A nanobody against a Roseburia DUF3848 protein

A histidine on one helix of the target, the DUF3848 domain-containing protein from Roseburia, marked the site, with glutamates and hydrophobic residues nearby and acidic loops on either side.

Target sequence: MTLNEKVHYEYERFYLDMMRTSKENIFAHSDEIEAKKMLKKAILNKIKNMNEDEVESLLVEDNLLESAYHFLKEARWDNEAESFHQIVSQWLAALLKTDEV

Starting nanobody: QVQLQESGGGLVQAGGSLRLSCAASERSLYYYAVGWFRQAPGREREFLAQIIVRRGKTYYAESVKDRTTISRDNAKNTVYLEMNNLNADDTGIYFCAARSAFRPLLNGPFDYWGQGTQVTVSS

This is the structural model for those sequences.
Amino acid sequence: MTLNEKVHYEYERFYLDMMRTSKENIFAHSDEIEAKKMLKKAILNKIKNMNEDEVESLLVEDNLLESAYHFLKEARWDNEAESFHQIVSQWLAALLKTDEV
Amino acid sequence: QVQLQESGGGLVQAGGSLRLSCAASERSLYYYAVGWFRQAPGREREFLAQIIVRRGKTYYAESVKDRTTISRDNAKNTVYLEMNNLNADDTGIYFCAARSAFRPLLNGPFDYWGQGTQVTVSS
């Protein structure tokens, strides 16, 4: 499974699972659905320029999309970050340095 | 969002051991770092140990590293603290706390705190 295929699968799985729930639940999670869609796009763009070591590091992660979403919601990134590209760059830097805390 | 509950406190004999549990509800601890702290009466809260749950990487305060173990059980969504060779100075309220593991600041704030569990070491 390529890294590109992994990210596509993660969003597709999330989306299909969400769409099986009630309309009320889907509406209540509209921000998450949109955020994960935008995160997916930004991650796929970053993959284009990754080296083999970075690719290997990401392939071992259980769920890249959930990891990125957690970063967005819980890592207290700067509110002045203006794009999902910047958010994904910050997330990747943090993910690859987790053992240094 | 993350609710933490400590257990395992109580009265312990000097020279004995403690084993505390920090169970989380509502959300998985997987992307969090979990730390243990303690506070004796009239003293500031003291860091003891921290674990990066996803990777299992542990960090210990120098003062207790030789007798302290922090560990995790991801299936139970629980983090443990074990400390041996207790003495009266180990008496206090023990807290677990969580922060996102993606924040690189070792001294950064922990966002979620348990209620604490009392440990009393008798001589």
């Amino acid at each position: 499974m390529t890294l590109n295929e992994k990210v596509h699968y993660e969003y597709e799985r999330f989306y299909l699972d969400m769409m099986r729930t009630s309309k009320e639940n889907i509406f209540a999670h509209s921000d998450e659905i949109e955020a994960k869609k935008m995160l997916k796009k930004a991650i796929l763009n970053k993959i284009k320029n990754m080296n083999e070591d970075e690719v290997e590091s990401l392939l071992v992660e259980d769920n890249l999309l959930e990891s990125a979403y957690h970063f967005l919601k819980e890592a207290r990134w700067d509110n002045e970050a203006e794009s999902f590209h910047q958010i994904v760059s910050q997330w990747l830097a943090a993910l690859l340095k987790t053992d240094e805390v | 969002q993350v609710q933490l509950q400590e257990s395992g406190g109580g009265l312990v004999q000097a020279g004995g051991s403690l084993r505390l549990s920090c169970a989380a509800s509502e959300r998985s601890l997987y992307y969090y770092a979990v730390g243990w702290f303690r506070q004796a009466p009239g003293r500031e809260r003291e860091f003891l140990a921290q674990i990066i749950v996803r990777r299992g990487k542990t960090y210990y305060a120098e003062s207790v590293k030789d007798r302290t173990t922090i560990s995790r059980d991801n299936a139970k969504n629980t983090v443990y603290l074990e400390m041996n060779n207790l003495n009266a100075d180990d008496t206090g309220i023990y807290f677990c706390a969580a922060r996102s593991a993606f924040r690189p600041l070792l001294n950064g704030p922990f966002d979620y705190w348990g209620q604490g569990t009392q440990v009393t070491v008798s001589s």

All structures and binding outcomes here came from computation, with nothing measured. Numbering runs sequentially along each chain, without an antibody scheme. Each candidate carried swaps in the nanobody and was compared with the parent sequence, the best design up to that point.

The first candidate was R54K+Y59A in CDR2. Arg54 had formed a salt bridge with target Glu61, while Tyr59 hydrogen-bonded to the Asp99 backbone and packed against Val101. The predicted effect on binding was an improvement, and this became the parent sequence. Lys54 kept the bridge and also reached Val101. Ala59 made no steady contact, but the nanobody's Arg55 took over the Asp99 bond and its Tyr30 met target Asp62, which may have offset losing the ring.

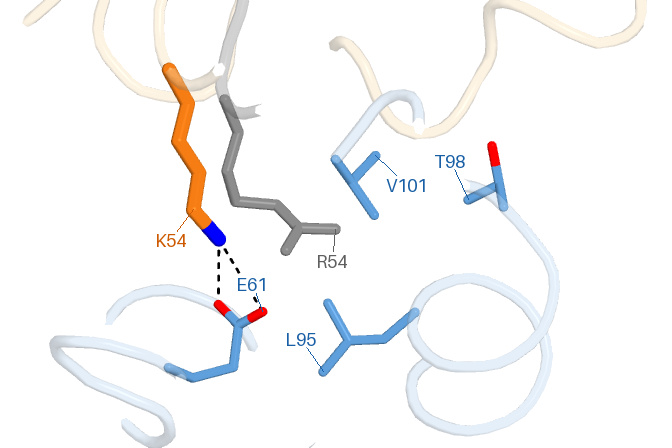
R54K beside target Glu61, Leu95, Thr98 and Val101, with the old side chain gray, the new one orange and target residues blue. Only one of the repeated predictions is pictured each time, with dashes for its possible hydrogen bonds; the text follows the consensus of the predictions, so the two can differ.

Y32N+Y112N changed tyrosines in CDR1 and CDR3 that both packed against and hydrogen-bonded to target Glu74, with Tyr32 also touching His70. Following these swaps, the modelled complex showed severely impaired binding. No reliable pose emerged. Asparagine can donate a hydrogen bond, but probably lacked the reach and packing surface of tyrosine.

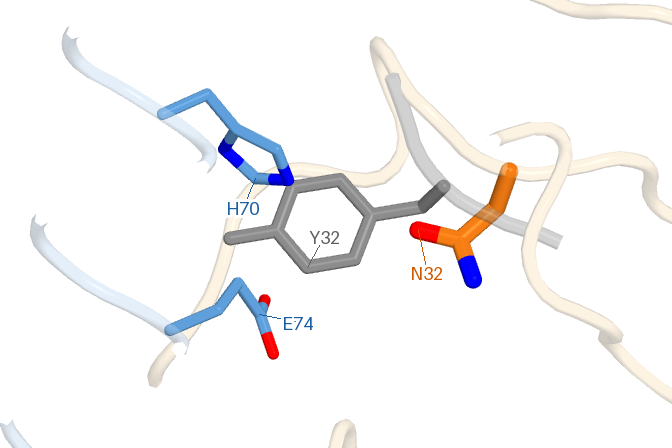
Y32N with target His70 and Glu74.

I52L+R55E returned to CDR2. Ile52 only grazed target Glu100, whereas Arg55 lay along Asp99 to Val101 and hydrogen-bonded to their backbone. For this variant, predicted affinity fell steeply. The nanobody could not be placed with confidence, plausibly because a carboxylate now faced an acidic tail.

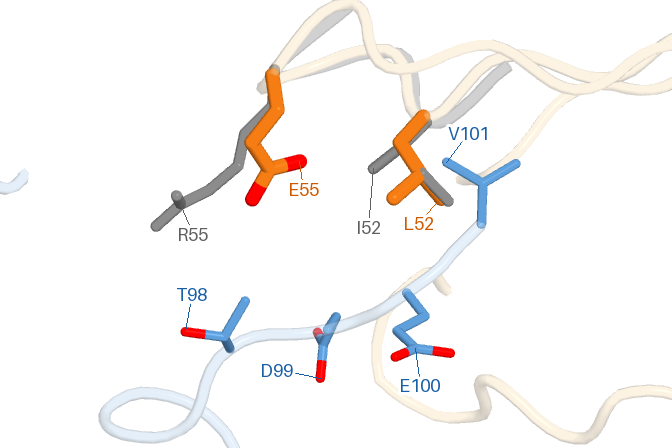
R55E and I52L with target Thr98, Asp99, Glu100 and Val101.

F102S+R103Q altered CDR3. Phe102 had nestled among the target's His70, Phe71, Trp91, Ala94, Leu95 and Val101, and Arg103 lay against the like-charged Arg76. The computed effect was a large reduction in binding, with no dependable pose. Serine would leave that hydrophobic patch uncovered, probably outweighing any relief of repulsion.

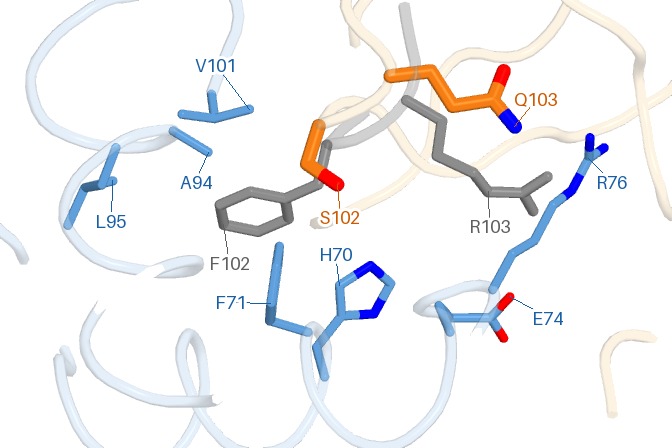
F102S and R103Q overlaid on the parent pose, near target His70, Phe71, Arg76 and Leu95.

R27K+R103V replaced CDR1's Arg27, which bridged to target Glu74 but sat close to Lys73, along with the arginine beside target Arg76. Following this pair, predicted binding was badly impaired and the pose uncertain. The contacts offered no clear explanation, although β-branched valine may have disturbed the loop.

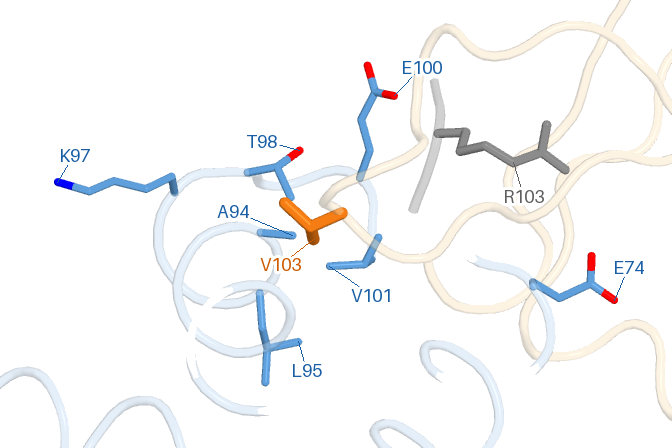
R103V overlaid on the parent pose, near target Glu74, Ala94, Leu95 and Thr98.

R27K+P109E combined the same swap opposite target Glu74 and Lys73 with one at CDR3's Pro109, which had no steady contact. Predicted affinity rose, and both swaps were carried forward. Lys27 kept the salt bridge without the close approach to Lys73, and Glu109 stayed clear of the target. The nanobody's Asp111 lost both an unfavorable approach to Glu74 and a bridge to Arg76. Reduced repulsion may have helped, and the result cast suspicion on R103V in the previous candidate.

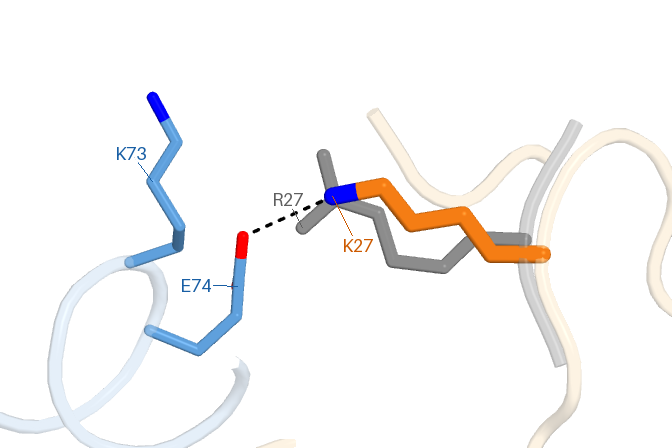
R27K with target Lys73 and Glu74.

K27R+V53A reverted the lysine bridging to target Glu74 and trimmed CDR2's Val53, which made no lasting contact. The predicted effect was roughly neutral, so the parent sequence stood. Arg27 made the same bridge and Ala53 remained out of contact, suggesting that either positive side chain could serve at 27.

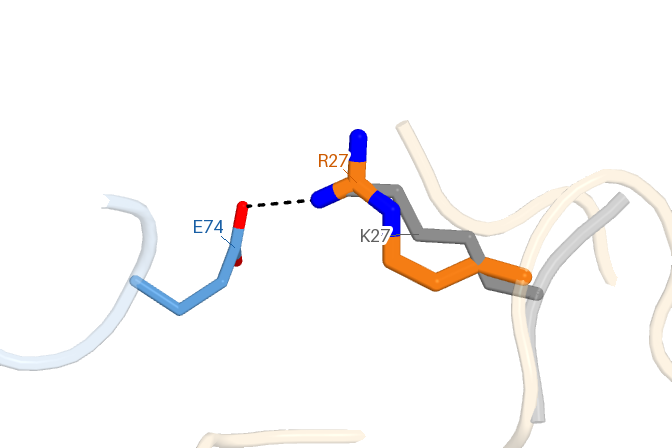
K27R with target Glu74.

Y31V+Y112A took away the tyrosine bonded to target Glu74 and another in CDR1. Tyr31 had lain across the target's Glu66, Ser67 and His70, bonding to the Asn63 backbone and, through its own backbone, to His70. Following these swaps, modelled binding was greatly weakened, with no trustworthy pose. Small aliphatic groups presumably could not replace the rings or their hydroxyls.

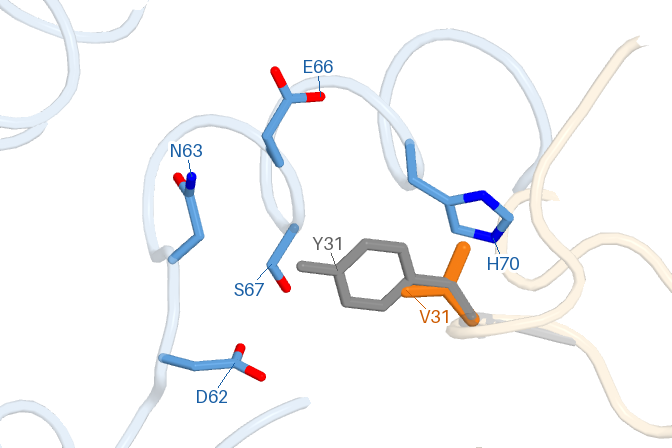
Y31V overlaid on the parent pose, near target Asn63, Glu66, Ser67 and His70.

S100D+A101E acted on CDR3, where Ser100 hydrogen-bonded to target His70 and packed against Glu74, and Ala101 brushed Glu100 and Val101. Predicted affinity dropped sharply, and the model settled on no convincing arrangement. Both new carboxylates would have sat near target glutamates, making repulsion a likely cause.

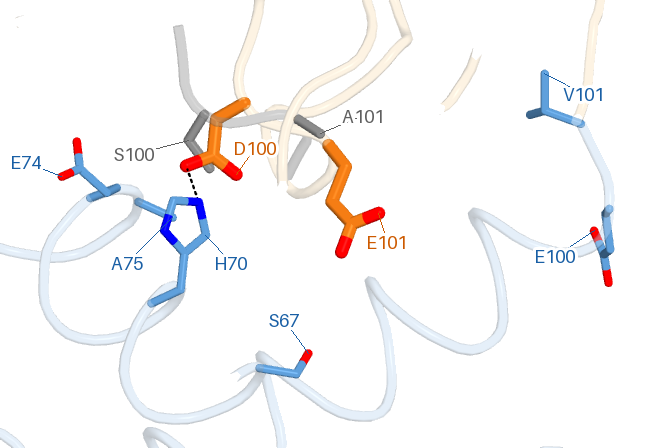
S100D and A101E with target His70, Glu74, Glu100 and Val101.

Y32L+K57H changed the tyrosine on target His70 and Glu74, together with CDR2's Lys57, then salt-bridged to Asp99. The computed effect was a major loss of binding, without a reliable pose. Leucine has no hydroxyl, and histidine is shorter than lysine and mostly uncharged, so both polar links were probably forfeited.

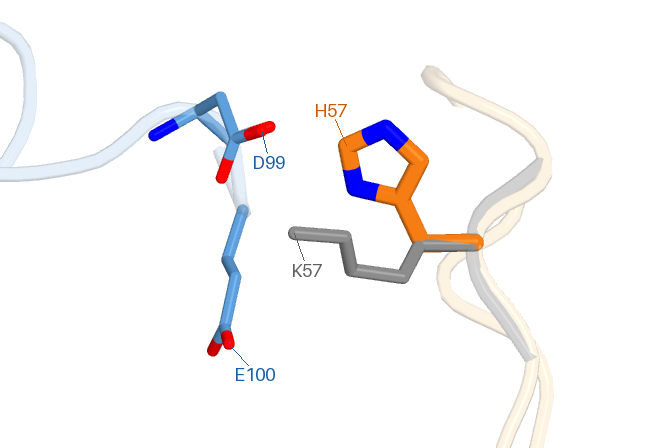
K57H overlaid on the parent pose, near target Asp99 and Glu100.

P104V+L106M involved CDR3 residues that had no steady hold on the target. Following these swaps, the complex showed improved predicted binding and supplied the new parent sequence. Met106 packed against target Trp77, while Val104 made no lasting contact. In CDR2, Lys54 gained a bond to the target's Val101 backbone as Arg55 stopped packing there. Flexible methionine suits an indole surface, though removing the proline may also have helped by reshaping the loop.

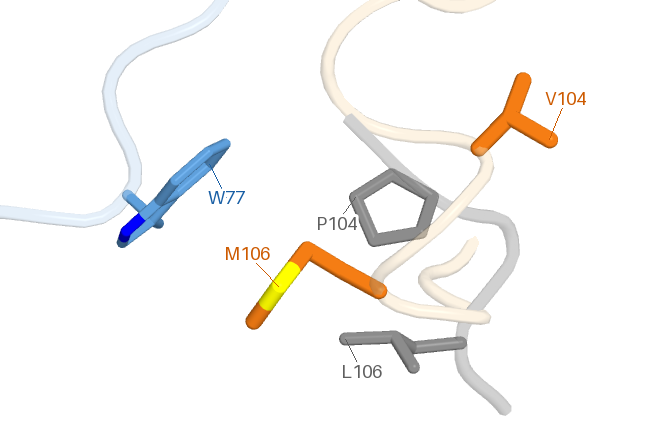
L106M and P104V near target Trp77, with the old binder laid onto the new pose.

K54R+S100R replaced the lysine holding target Glu61 and Val101 and the serine tucked against His70, Glu74 and Ala75. Predicted affinity fell far below the parent's, and the pose became uncertain. Arg54 had been accommodated in the starting design, so crowding at 100 was the likelier problem, despite arginine's complementary charge.

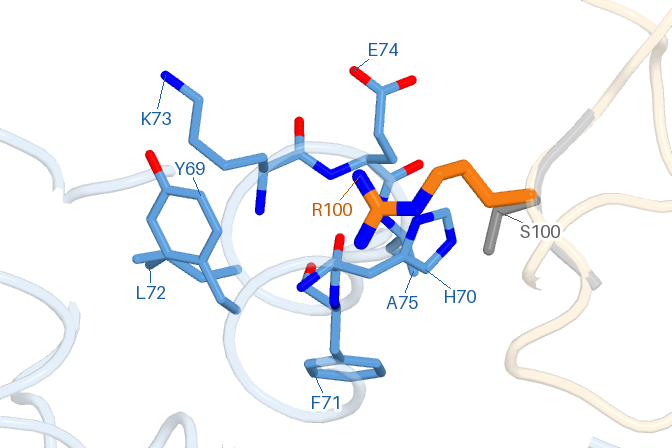
S100R overlaid on the parent pose, near target His70, Phe71, Glu74 and Ala75.

Y31R+Y32H changed the adjacent tyrosines that spanned the target from Asn63 past His70 to Glu74. The predicted effect was a steep reduction in binding, with no credible placement. Positive charge near an acidic helix apparently could not substitute for the shape of the tyrosines.

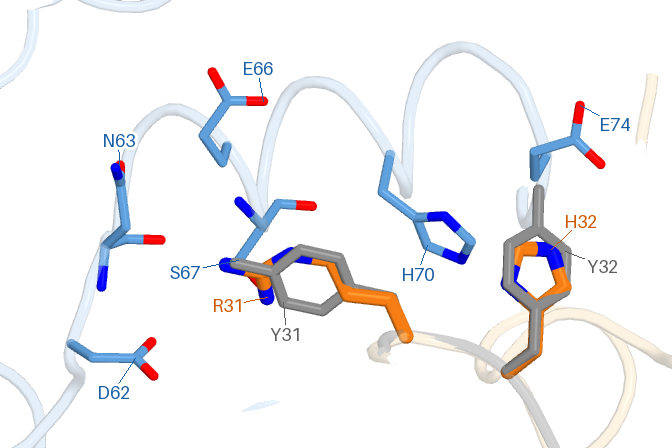
Y31R and Y32H overlaid on the parent pose, near target Asn63, Glu66, His70 and Glu74.

Y32F+Y112P again addressed the tyrosines hydrogen-bonded to target Glu74. Following this pair, computed binding was severely impaired and no pose was dependable. Phenylalanine kept the ring, which hinted that the hydroxyl mattered, but proline could have distorted CDR3 by itself.

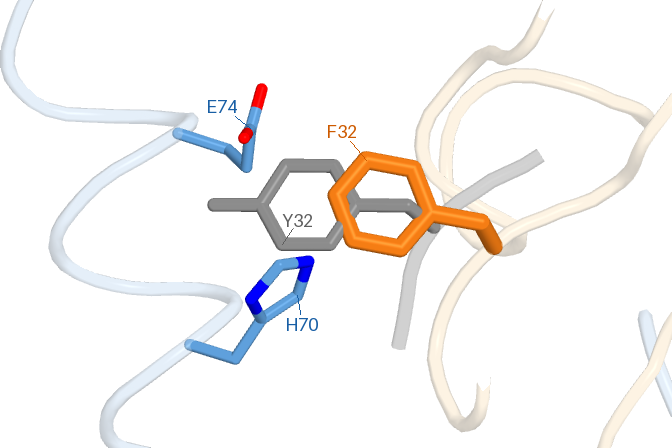
Y32F with target His70 and Glu74.

Y31F+S100D altered the tyrosine bonded to the target's Asn63 backbone and the serine bonded to His70. Expected affinity fell heavily, and the nanobody had no well-defined position. The missing hydroxyl, a carboxylate beside target Glu74, or both could have been responsible.

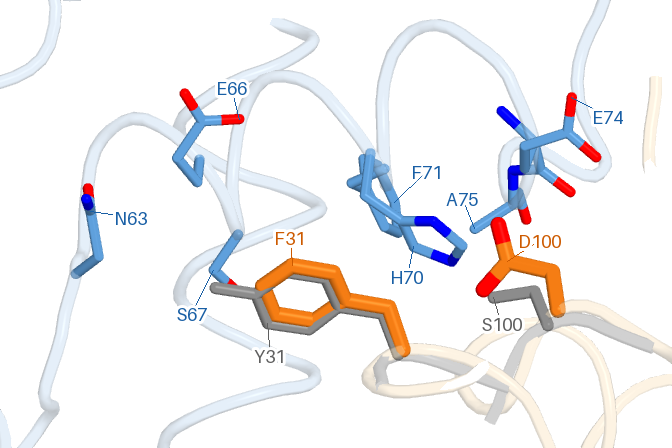
Y31F and S100D overlaid on the parent pose, near target Asn63, His70 and Glu74.

Y30I+K57L replaced CDR1's Tyr30, which packed against and hydrogen-bonded to target Asp62, and Lys57, by then resting on Glu100. The predicted effect was a large reduction in binding. A pose remained, but neither new residue held the target. The nanobody's Tyr32 also let go of Glu74, and Lys54 lost its bond to Val101. Hydrophobic groups at these acidic edges seemed to loosen the wider interface.

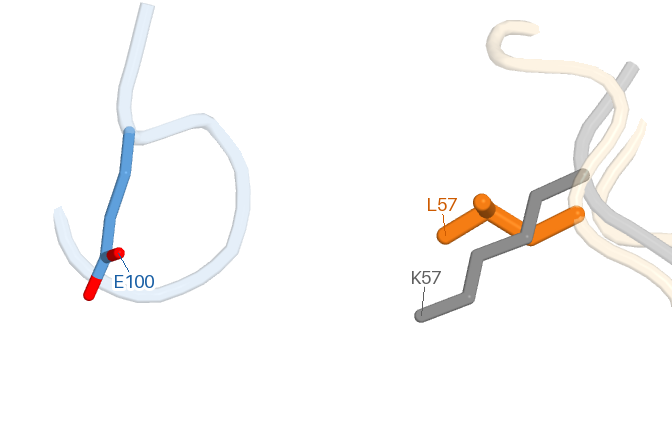
K57L with target Glu100.

Y30Q+F102L changed the tyrosine on target Asp62 and the phenylalanine in the patch around Phe71, Trp91 and Leu95. Following these swaps, modelled binding was much poorer, with no secure pose. Leucine, though hydrophobic, may have been too small and not flat enough, and glutamine's share of the loss could not be separated.

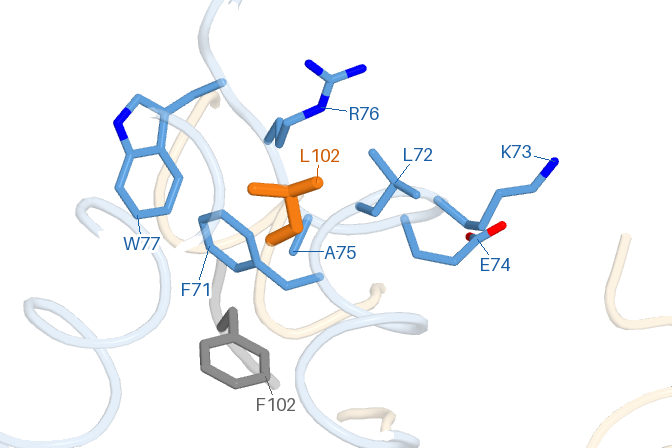
F102L overlaid on the parent pose, near target Phe71, Glu74, Ala75 and Trp77.

R55Y+Y112R exchanged side-chain types between Arg55, which engaged target Glu61, Glu100 and the Asp99 backbone, and Tyr112 on Glu74. Predicted affinity dropped markedly, and the complex could not be modelled reliably. Tyrosine could not preserve the Glu61 salt bridge, and any attraction between Arg112 and Glu74 was apparently insufficient.

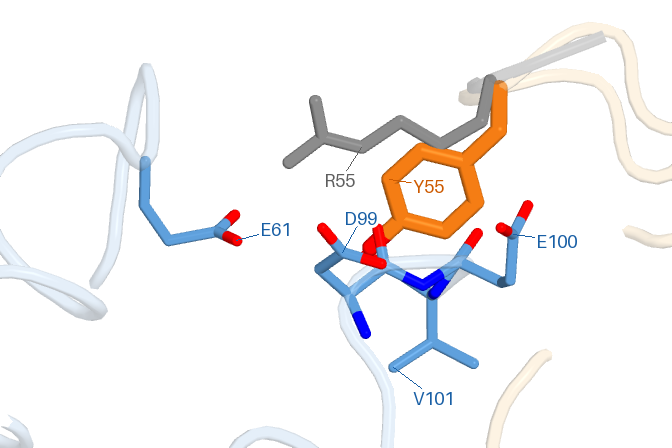
R55Y overlaid on the parent pose, near target Glu61, Asp99, Glu100 and Val101.

Y31L+S100P changed residues that each hydrogen-bonded to target His70. The computed effect was a large reduction in binding, again without a trustworthy pose. Leucine could not supply the side-chain bond to target Asn63, and proline would remove serine's hydrogen-bond donors while constraining CDR3.

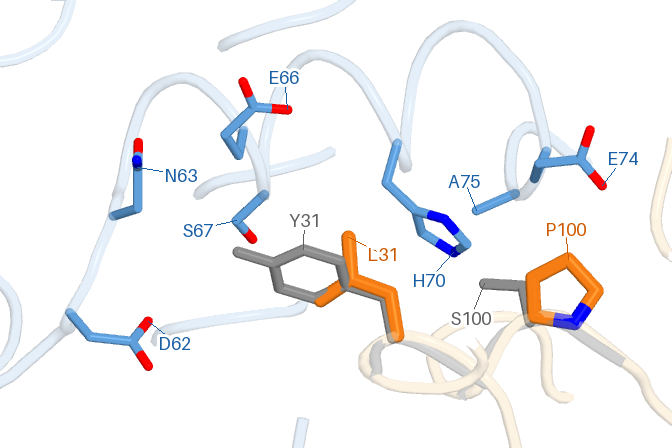
Y31L and S100P overlaid on the parent pose, near target Asn63, Ser67, His70 and Glu74.

The best design overall carried R27K+R54K+Y59A+P104V+L106M+P109E. It was predicted to bind far better than the starting nanobody, with moderate confidence in the modelled interface.

Final nanobody: QVQLQESGGGLVQAGGSLRLSCAASEKSLYYYAVGWFRQAPGREREFLAQIIVKRGKTAYAESVKDRTTISRDNAKNTVYLEMNNLNADDTGIYFCAARSAFRVLMNGEFDYWGQGTQVTVSS

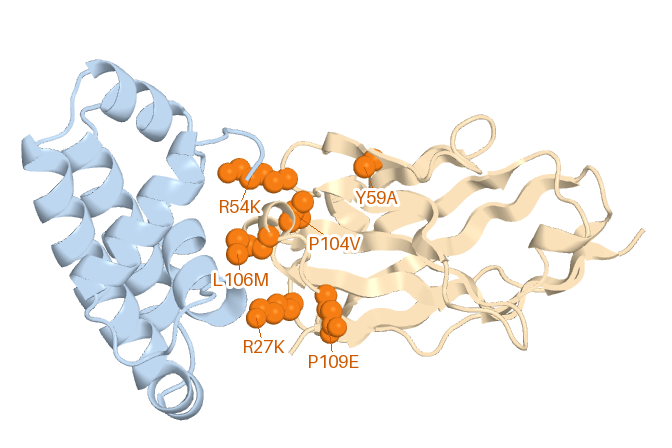
The final complex, with the target pale blue, the binder pale orange and side chains that differ from the start as orange spheres.

Because swaps came in pairs, individual preferences remained inferences. The predictions favored a binder that surrounded target His70 and Glu74 with tyrosines at 31, 32 and 112 and a small hydrogen-bonding serine at 100, and set phenylalanine at 102 against the target's Phe71, Trp91 and Leu95. Around that core they favored Tyr30 on target Asp62, methionine at 106 on Trp77, a positive residue at 27 for Glu74, and Lys54, Arg55 and Lys57 facing Glu61 and the acidic tail. They argued against acidic residues at 55, 100 or 101, bulk or proline at 100, aliphatic residues on the acidic edges, and loss of the core rings or hydroxyls. Arg103 also looked worth keeping, for unclear reasons. The predicted gains came from preserving that core, exchanging arginine for lysine and varying peripheral loop positions.